# Antibody Fv design against a cupin domain-containing protein

Target, a cupin domain-containing protein from Betaproteobacteria (residues unprefixed): MGGPDYSPVFGGCVEGDRMMVAVMRAPAGKFADLHSHPNEQWIYILEGRLEFHIEDQVQILGPGAVIYIPAEKLHKAGALPDSDCVFFTCKDAASGLHGTKHPE

Starting Fv (heavy chain H: and light chain L:, each numbered sequentially): VH: EVKLEESGGGLVQPGGSLKLSCAASGFKFSIYSLSWVRQTPDKRLELVAATNALGEVAYYPDSVKGRFTISRDRAKNTLYLQMSSLKSEDTAMYYCTRDSPVSPYYLAYWGQGTLVTVSA VL: DIVMTQSQKFMSTSVGDRVTVTCKASQNIDSRLAWYQQKPGQSPKGLIYSASTRASGVPDRFIGSGSGTDFTLTISNVQSGDLAEYFCQQTDYPLLTFGAGTKLELK

Predicted structure:
């Protein structure tokens, strides 16, 4: 299952009645555009490192890190160029699966 | 207003070295990817160095790898390009660039450039 | 490396015309493509990102389209200020690569 236009990540998604979960792969060096969604989102990094931007904060996060993305918060992320990043993620199912890309 | 001002270009003999500087202002320096892009006399554009927002990763095309080094000084909000073992094919206008907050790897801002001429 | 090909180095046009500049990527890059305009004596300026989204301040007559490997920049109602060189760039992979440029000239 591929991601939306703003994101190069791909993986398997399982949607339950109230929650969706996925294991996603972010290809090395590729970056998602700045976007938001109505879902809260949790990310748990399994492999590789992710450069993560939210508001005016930037972090590089590796395996074992947990990322919380509040509902409607603008964010972007990408795997560092040295390897893919594999992560587990979950969102609520009622708000849909994909976010909204934001222009400049 | 975002500003990128390059300096340090000039005439240098083959085998020589130069250090380019890019003074940055009008944005939070620490959260953007920064790059050097050169334009050769035939007008072709080529990335020569890039560094990620935190400055922890740098990458270079094979044409300059081992000869050029990108670095940044967060205290001075300045990006650098150290060039060594210069060749005639390195003659170009060198631009400092910053990425887009919205679309990574899109070079939203460009400086005015600094000219490097490598000639015997 | 991802090779970006602009097959036309020069294009002739007249004020008021419609012109289409093409760019081809050597592999699928989805919509991860940018266009730049460079006027004589100036730095490149961003026009389009994500294949079709205009950068701030870019007039509506600049229309980017395409996905995958084949991309176009269409300029409608060409004005004298649009006579410049246009470069495409893939934004999919961090070793950024550019097309060789297409220069738009008056007939």
């Amino acid at each position: 299952m591929g991601g939306p236009d703003y994101s190069p990540v791909f993986g398997g998604c399982v949607e339950g009645d109230r929650m969706m979960v996925a294991v996603m792969r972010a290809p090395a060096g590729k970056f998602a555009d700045l976007h938001s969604h109505p879902n809260e989102q949790w990310i748990y990094i399994l492999e590789g490192r992710l450069e993560f931007h939210i508001e005016d904060q930037v972090q590089i996060l590796g395996p074992g890190a947990v990322i919380y993305i509040p509902a409607e918060k603008l964010h972007k992320a990408g795997a560092l160029p040295d390897s893919d990043c594999v992560f587990f993620t979950c969102k609520d199912a009622a708000s849909g699966l994909h976010g909204t890309k934001h222009p400049e | 207003e975002v500003k990128l001002e390059e300096s340090g270009g000039g005439l240098v003999q083959p085998g020589g070295s130069l250090k380019l500087s890019c003074a940055a202002s009008g944005f939070k320096f620490s959260i953007y990817s920064l790059s050097w892009v050169r334009q050769t006399p035939d007008k072709r554009l080529e990335l020569v160095a890039a560094t990620n927002a935190l400055g922890e990763v740098a990458y270079y095309p094979d044409s300059v790898k081992g000869r050029f080094t990108i670095s940044r000084d967060r205290a001075k909000n300045t990006l650098y390009l150290q060039m060594s073992s210069l060749k005639s094919e390195d003659t170009a206008m060198y631009y400092c660039t910053r990425d887009s907050p919205v679309s990574p790897y899109y070079l939203a801002y460009w400086g005015q450039g600094t000219l490097v001429t490598v000639s015997a | 490396d991802i090779v970006m090909t602009q097959s036309q180095k020069f294009m002739s046009t007249s004020v008021g015309d419609r012109v289409t500049v093409t760019c081809k990527a050597s592999q699928n890059i989805d919509s991860r493509l940018a266009w730049y305009q460079q006027k004589p004596g100036q730095s490149p300026k961003g026009l389009i990102y994500s294949a079709s989204t205009r950068a701030s301040g870019v007039p509506d007559r600049f229309i980017g389209s395409g996905s995958g490997t084949d991309f176009t920049l269409t300029i409608s109602n060409v004005q004298s200020g649009d006579l410049a060189e246009y470069f495409c760039q893939q934004t999919d992979y961090p070793l950024l690569t550019f097309g060789a440029g297409t220069k738009l000239e008056l007939k």

All structures and binding outcomes here were predicted by a model, and none was measured experimentally.

Variant 1. H:L54→V, in CDR-H2, left predicted binding unchanged. Leucine had lain against the target strand at V58, Q59 and I60. The shorter valine kept the two hydrophobic partners and lost Q59, which suggested that this contact mattered little. The starting design remained the current lead.

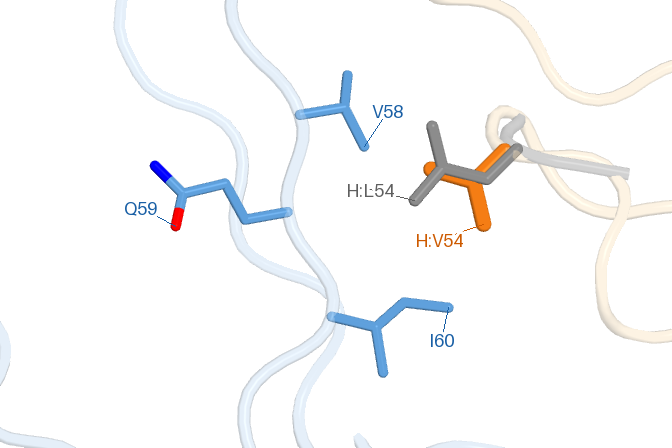
H:L54→V beside target V58, Q59 and I60, with the old side chain gray, the new one orange and target residues blue. Each close-up shows one of several predicted models, with close polar atoms joined by dashes; the description keeps to bonds found in a majority of the models.

Variant 2. L:P94→F, in CDR-L3, made predicted binding much stronger. Proline had touched only target G29. Phenylalanine kept that contact, reached P81 and formed a backbone-to-backbone hydrogen bond with G29, while L:Y93 also settled against G29. The gain plausibly came from laying a ring against these loops and freeing a backbone NH, which proline lacks. Although H:K28 lost its hydrogen bond to target D56, this became the current lead.

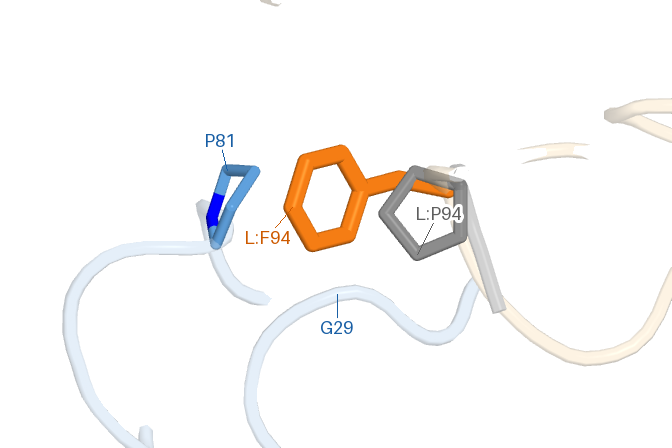
L:P94→F with target G29 and P81.

Variant 3. H:S33→H, H:V102→T and L:R32→K together were expected to help. In CDR-H1, serine had made no lasting contact, whereas histidine reached target F31 and hydrogen-bonded to E51. In CDR-H3, threonine kept the backbone hydrogen bond with target L34 but lost H102 and P103. In CDR-L1, lysine gave up arginine's contacts with P8 and the D5 backbone and only grazed the target. H:K28 regained its bond to D56. This variant alone could not apportion the credit, and all three mutations entered the current lead.

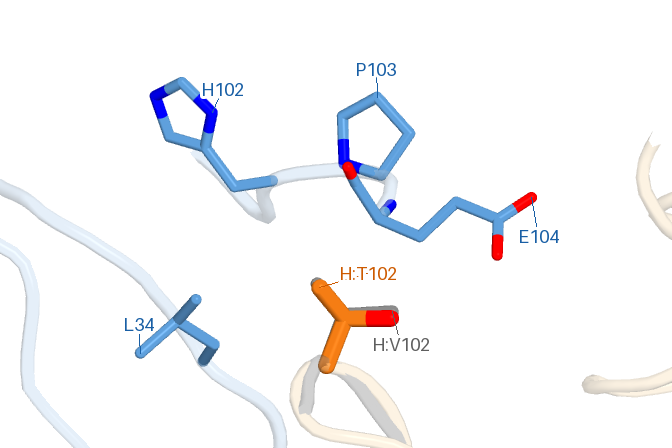
H:V102→T with target L34, H102, P103 and E104.

Variant 4. H:N52→Y, in CDR-H2, had a neutral predicted effect. Asparagine had only brushed the target, while tyrosine rested on E51, L80 and P81, and the H:A53 backbone bonded to E51. However, H:H33 stopped packing against E51, so the changes may have cancelled. The mutation was not kept.

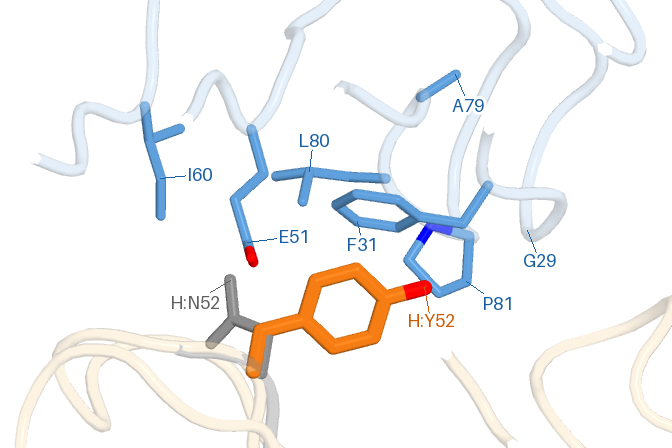
H:N52→Y near target F31, E51, I60, L80 and P81.

Variant 5. H:T102→V, a reversion, made no difference to predicted binding, and threonine stayed. Both side chains held target L34 and E104, with valine adding P103. The gain in variant 3 therefore probably came from H:H33, L:K32 or both.

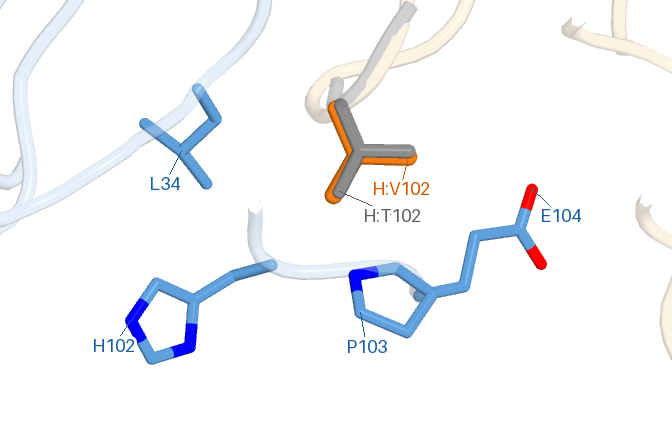
H:T102→V with target L34, H102, P103 and E104.

Variant 6. L:F94→Y was expected neither to help nor to hurt. Tyrosine reproduced the backbone bond with target G29 and the packing against G29 and P81. Its hydroxyl found no evident partner, and phenylalanine was retained.

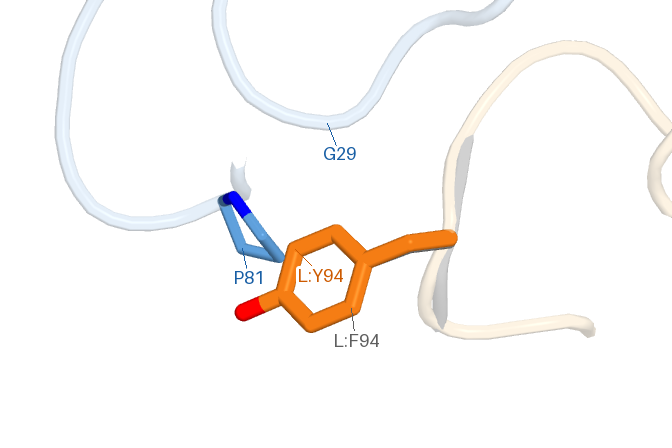
L:F94→Y with target G29 and P81.

Variant 7. With H:I31→F, in CDR-H1, predicted binding held level. The ring covered the same target residues as isoleucine, D56 and V58, and H:K28 lost its bond to D56. Extra bulk brought no new partner and was not adopted.

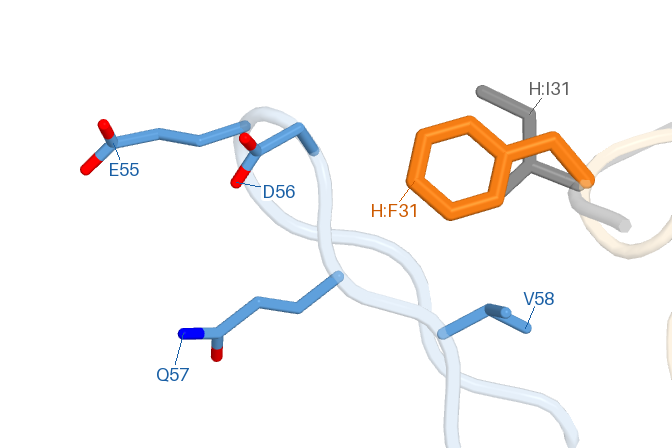
H:I31→F beside target E55, D56, Q57 and V58.

Variant 8. H:L54→Y, H:P104→K and L:F94→W together weakened predicted binding. Tyrosine kept only V58 of leucine's three target partners, and tryptophan matched phenylalanine's contacts. In CDR-H3, lysine lost proline's contact with A32 but gained a salt bridge to E51 and a backbone bond to D33. Meanwhile, H:H33 lost both its E51 hydrogen bond and its packing on F31. Lysine may have displaced the histidine, but no mutation was tested alone, and all were dropped.

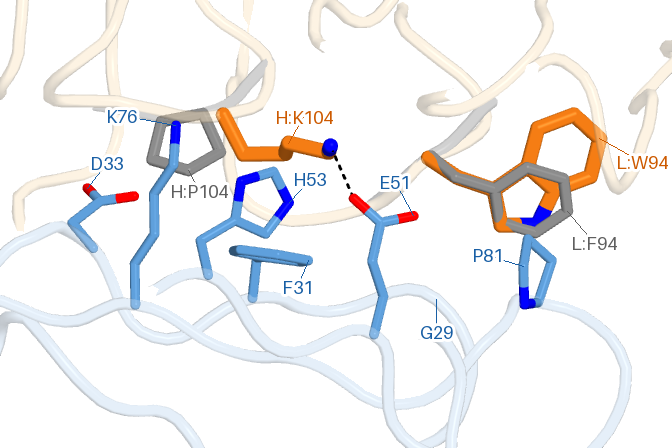
H:P104→K and L:F94→W with target G29, F31, D33, E51, K76 and P81.

Variant 9. The predicted effect of H:T102→I was neutral. Isoleucine traded side-chain contact with target L34 for H102, while preserving the backbone bond with L34. That bond seemed to matter more than the exact packing. Threonine stayed.

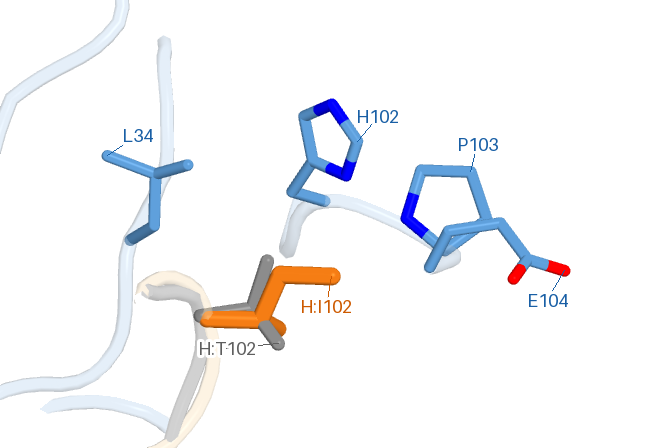
H:T102→I with target L34, H102, P103 and E104.

Variant 10. H:P101→V, in CDR-H3, did not shift predicted binding. Like proline, valine offered only a backbone hydrogen bond to target K76, and two nearby packing contacts lapsed. Proline's rigidity appeared dispensable, but the current lead stood.

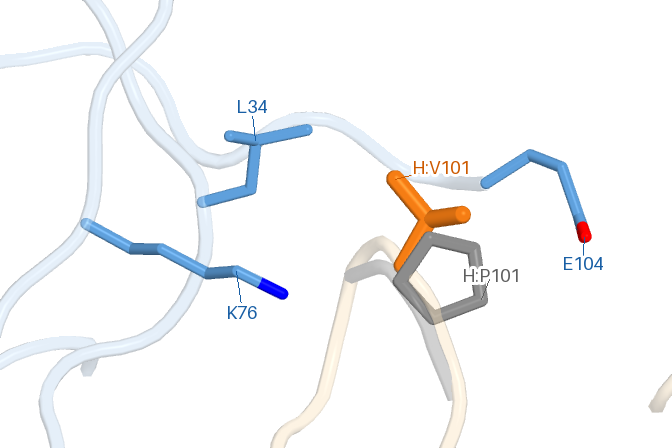
H:P101→V near target L34, K76 and E104.

Variant 11. H:T102→K was expected to hurt. Lysine lay against target P103 and E104 without forming a salt bridge, and lost both the packing and the backbone bond with L34. Valine, threonine and isoleucine, all β-branched, had kept that bond, perhaps because they favor an extended backbone. Lysine was discarded.

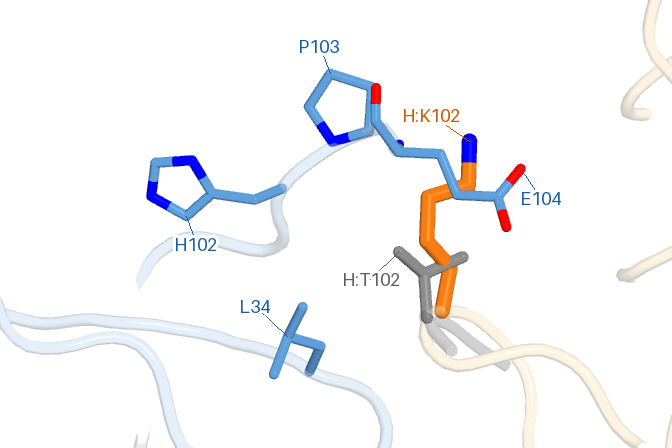
H:T102→K with target L34, H102, P103 and E104.

Variant 12. Predicted binding was about the same after H:Y105→F, in CDR-H3. Removing the hydroxyl cost the hydrogen bond and packing with target G29, but the ring stayed against K30 and F31. The ring thus seemed to be the useful part. Tyrosine remained.

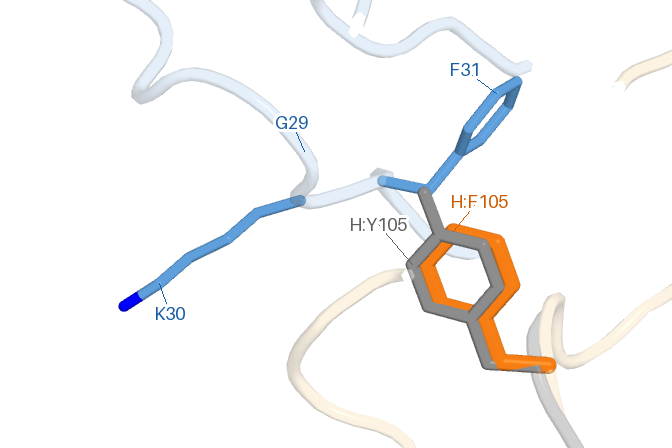
H:Y105→F with target G29, K30 and F31.

Variant 13. H:E56→M, H:S100→Q and H:S103→K had a negative predicted effect as a set. In CDR-H2, methionine touched target I60 as glutamate had. In CDR-H3, glutamine lost serine's faint contact with K76. Lysine turned a glancing contact with D33 into a salt bridge but also sat near target K101, which lost its hydrogen bond to L:S50. Repulsion between the lysines was a possible cause, though untested in isolation. None was carried forward.

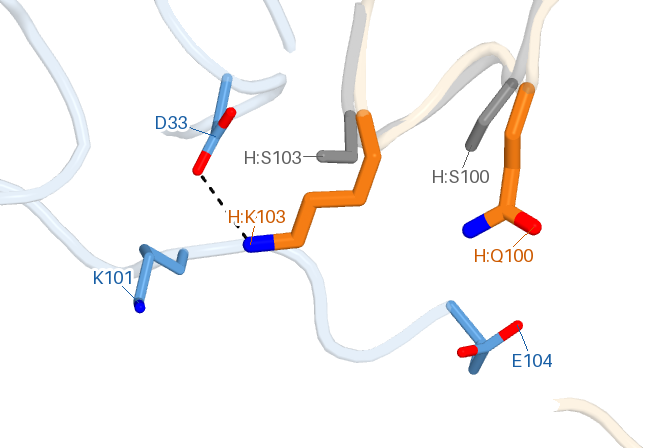
H:S103→K and H:S100→Q near target D33, K101 and E104.

Variant 14. L:Y49→D, in the framework, left predicted binding where it was. Tyrosine had only skimmed target E104, and aspartate made no persistent contact, so little seemed at stake here. It was not kept.

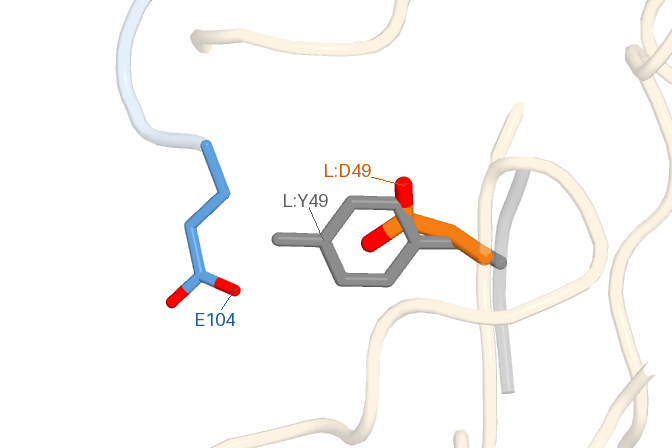
L:Y49→D near target E104.

Variant 15. H:S100→E, L:S56→N and L:F94→W gave weaker predicted binding and were dropped. Glutamate grazed target K76 as serine had, and the CDR-L2 position stayed clear of the target. Tryptophan retained G29 and P81, while H:Y105 lost its packing on G29. These contacts did not explain the decline. Tryptophan was shared with variant 8, making it a suspect without establishing its role.

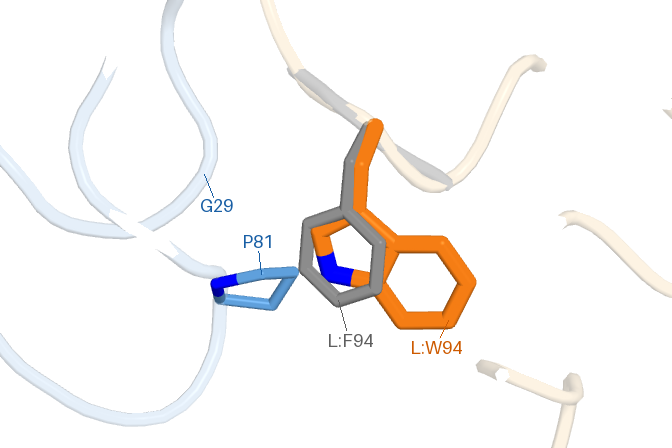
L:F94→W with target G29 and P81.

Variant 16. L:Y49→H had no appreciable predicted effect. Histidine remained at the fringe of target E104, again suggesting a peripheral position. The current lead was unchanged.

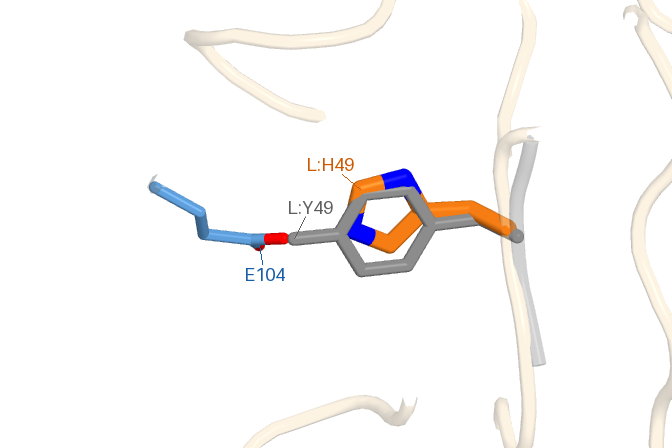
L:Y49→H near target E104.

Variant 17. H:A53→Y, in CDR-H2, was expected to hurt considerably. Alanine had sat against target V58, and tyrosine added E51 to that contact. The contacts alone did not account for the loss, but the ring may have been too large for the space against these strands. Alanine stayed.

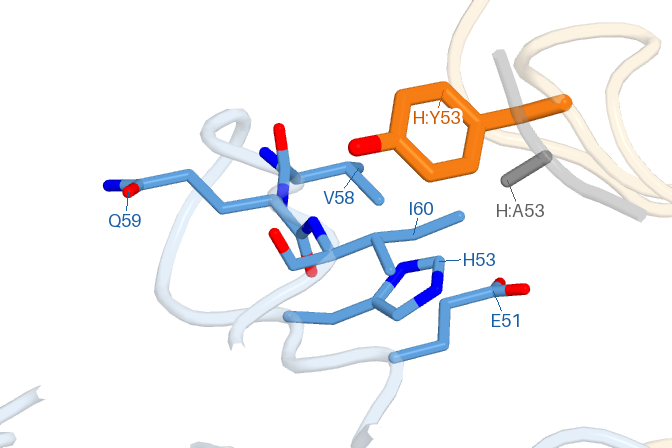
H:A53→Y with target E51, H53, V58, Q59 and I60.

Variant 18. H:P101→Y strengthened predicted binding. Tyrosine kept proline's backbone bond to target K76 and added packing against L34, H53 and K76. The H:A53 backbone also bonded to E51, although contacts elsewhere with I60, A32 and G29 lapsed. Since valine had been neutral, the benefit probably came from the ring's reach rather than the removal of proline. This became the current lead.

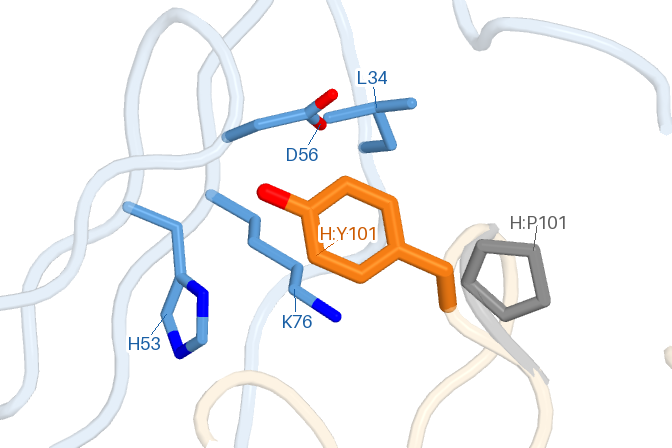
H:P101→Y with target L34, H53, D56 and K76.

The best design overall was variant 18, carrying H:S33→H, H:P101→Y, H:V102→T, L:R32→K and L:P94→F. Its predicted binding was much stronger than that of the starting Fv, and its interface was modelled with confidence.

Final sequence: VH: EVKLEESGGGLVQPGGSLKLSCAASGFKFSIYHLSWVRQTPDKRLELVAATNALGEVAYYPDSVKGRFTISRDRAKNTLYLQMSSLKSEDTAMYYCTRDSYTSPYYLAYWGQGTLVTVSA VL: DIVMTQSQKFMSTSVGDRVTVTCKASQNIDSKLAWYQQKPGQSPKGLIYSASTRASGVPDRFIGSGSGTDFTLTISNVQSGDLAEYFCQQTDYFLLTFGAGTKLELK

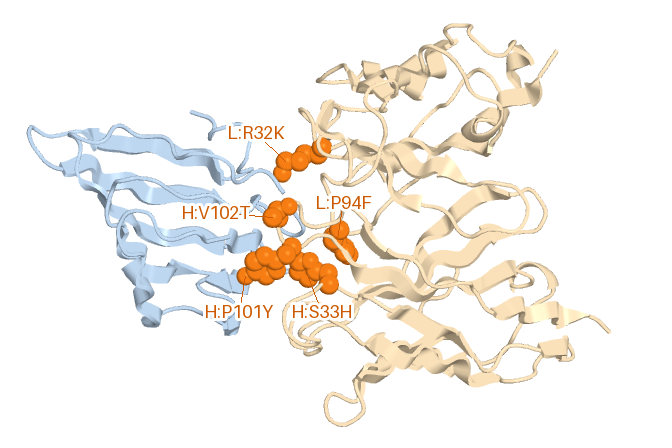
The final complex, with the target pale blue, the binder pale orange and side chains that differ from the start as orange spheres.

Against this target, the predictions favored aromatic rings at two sites: phenylalanine or tyrosine at L:94, against target G29 and P81, and tyrosine at H:101, against L34, H53 and K76. Either phenylalanine or tyrosine served at H:105, beside target K30 and F31. H:102 suited a β-branched residue that preserved the backbone bond with L34, and H:31 and H:54 accepted more than one hydrophobic side chain near target D56 and V58. Polar contacts in the final model included H:H33 with E51, L:K32 with D33, L:D92 with K30 and L:S50 with K101, though their individual worth was not established.

The predictions argued against tyrosine in place of the small H:A53 and against lysine at H:102. Lysine at H:103 or H:104 and tryptophan at L:94 appeared only in combinations with weaker predicted binding, so they warranted caution. The models tended to favor side chains that reached new target surface while leaving the backbone hydrogen bonds to G29, L34 and K76 intact.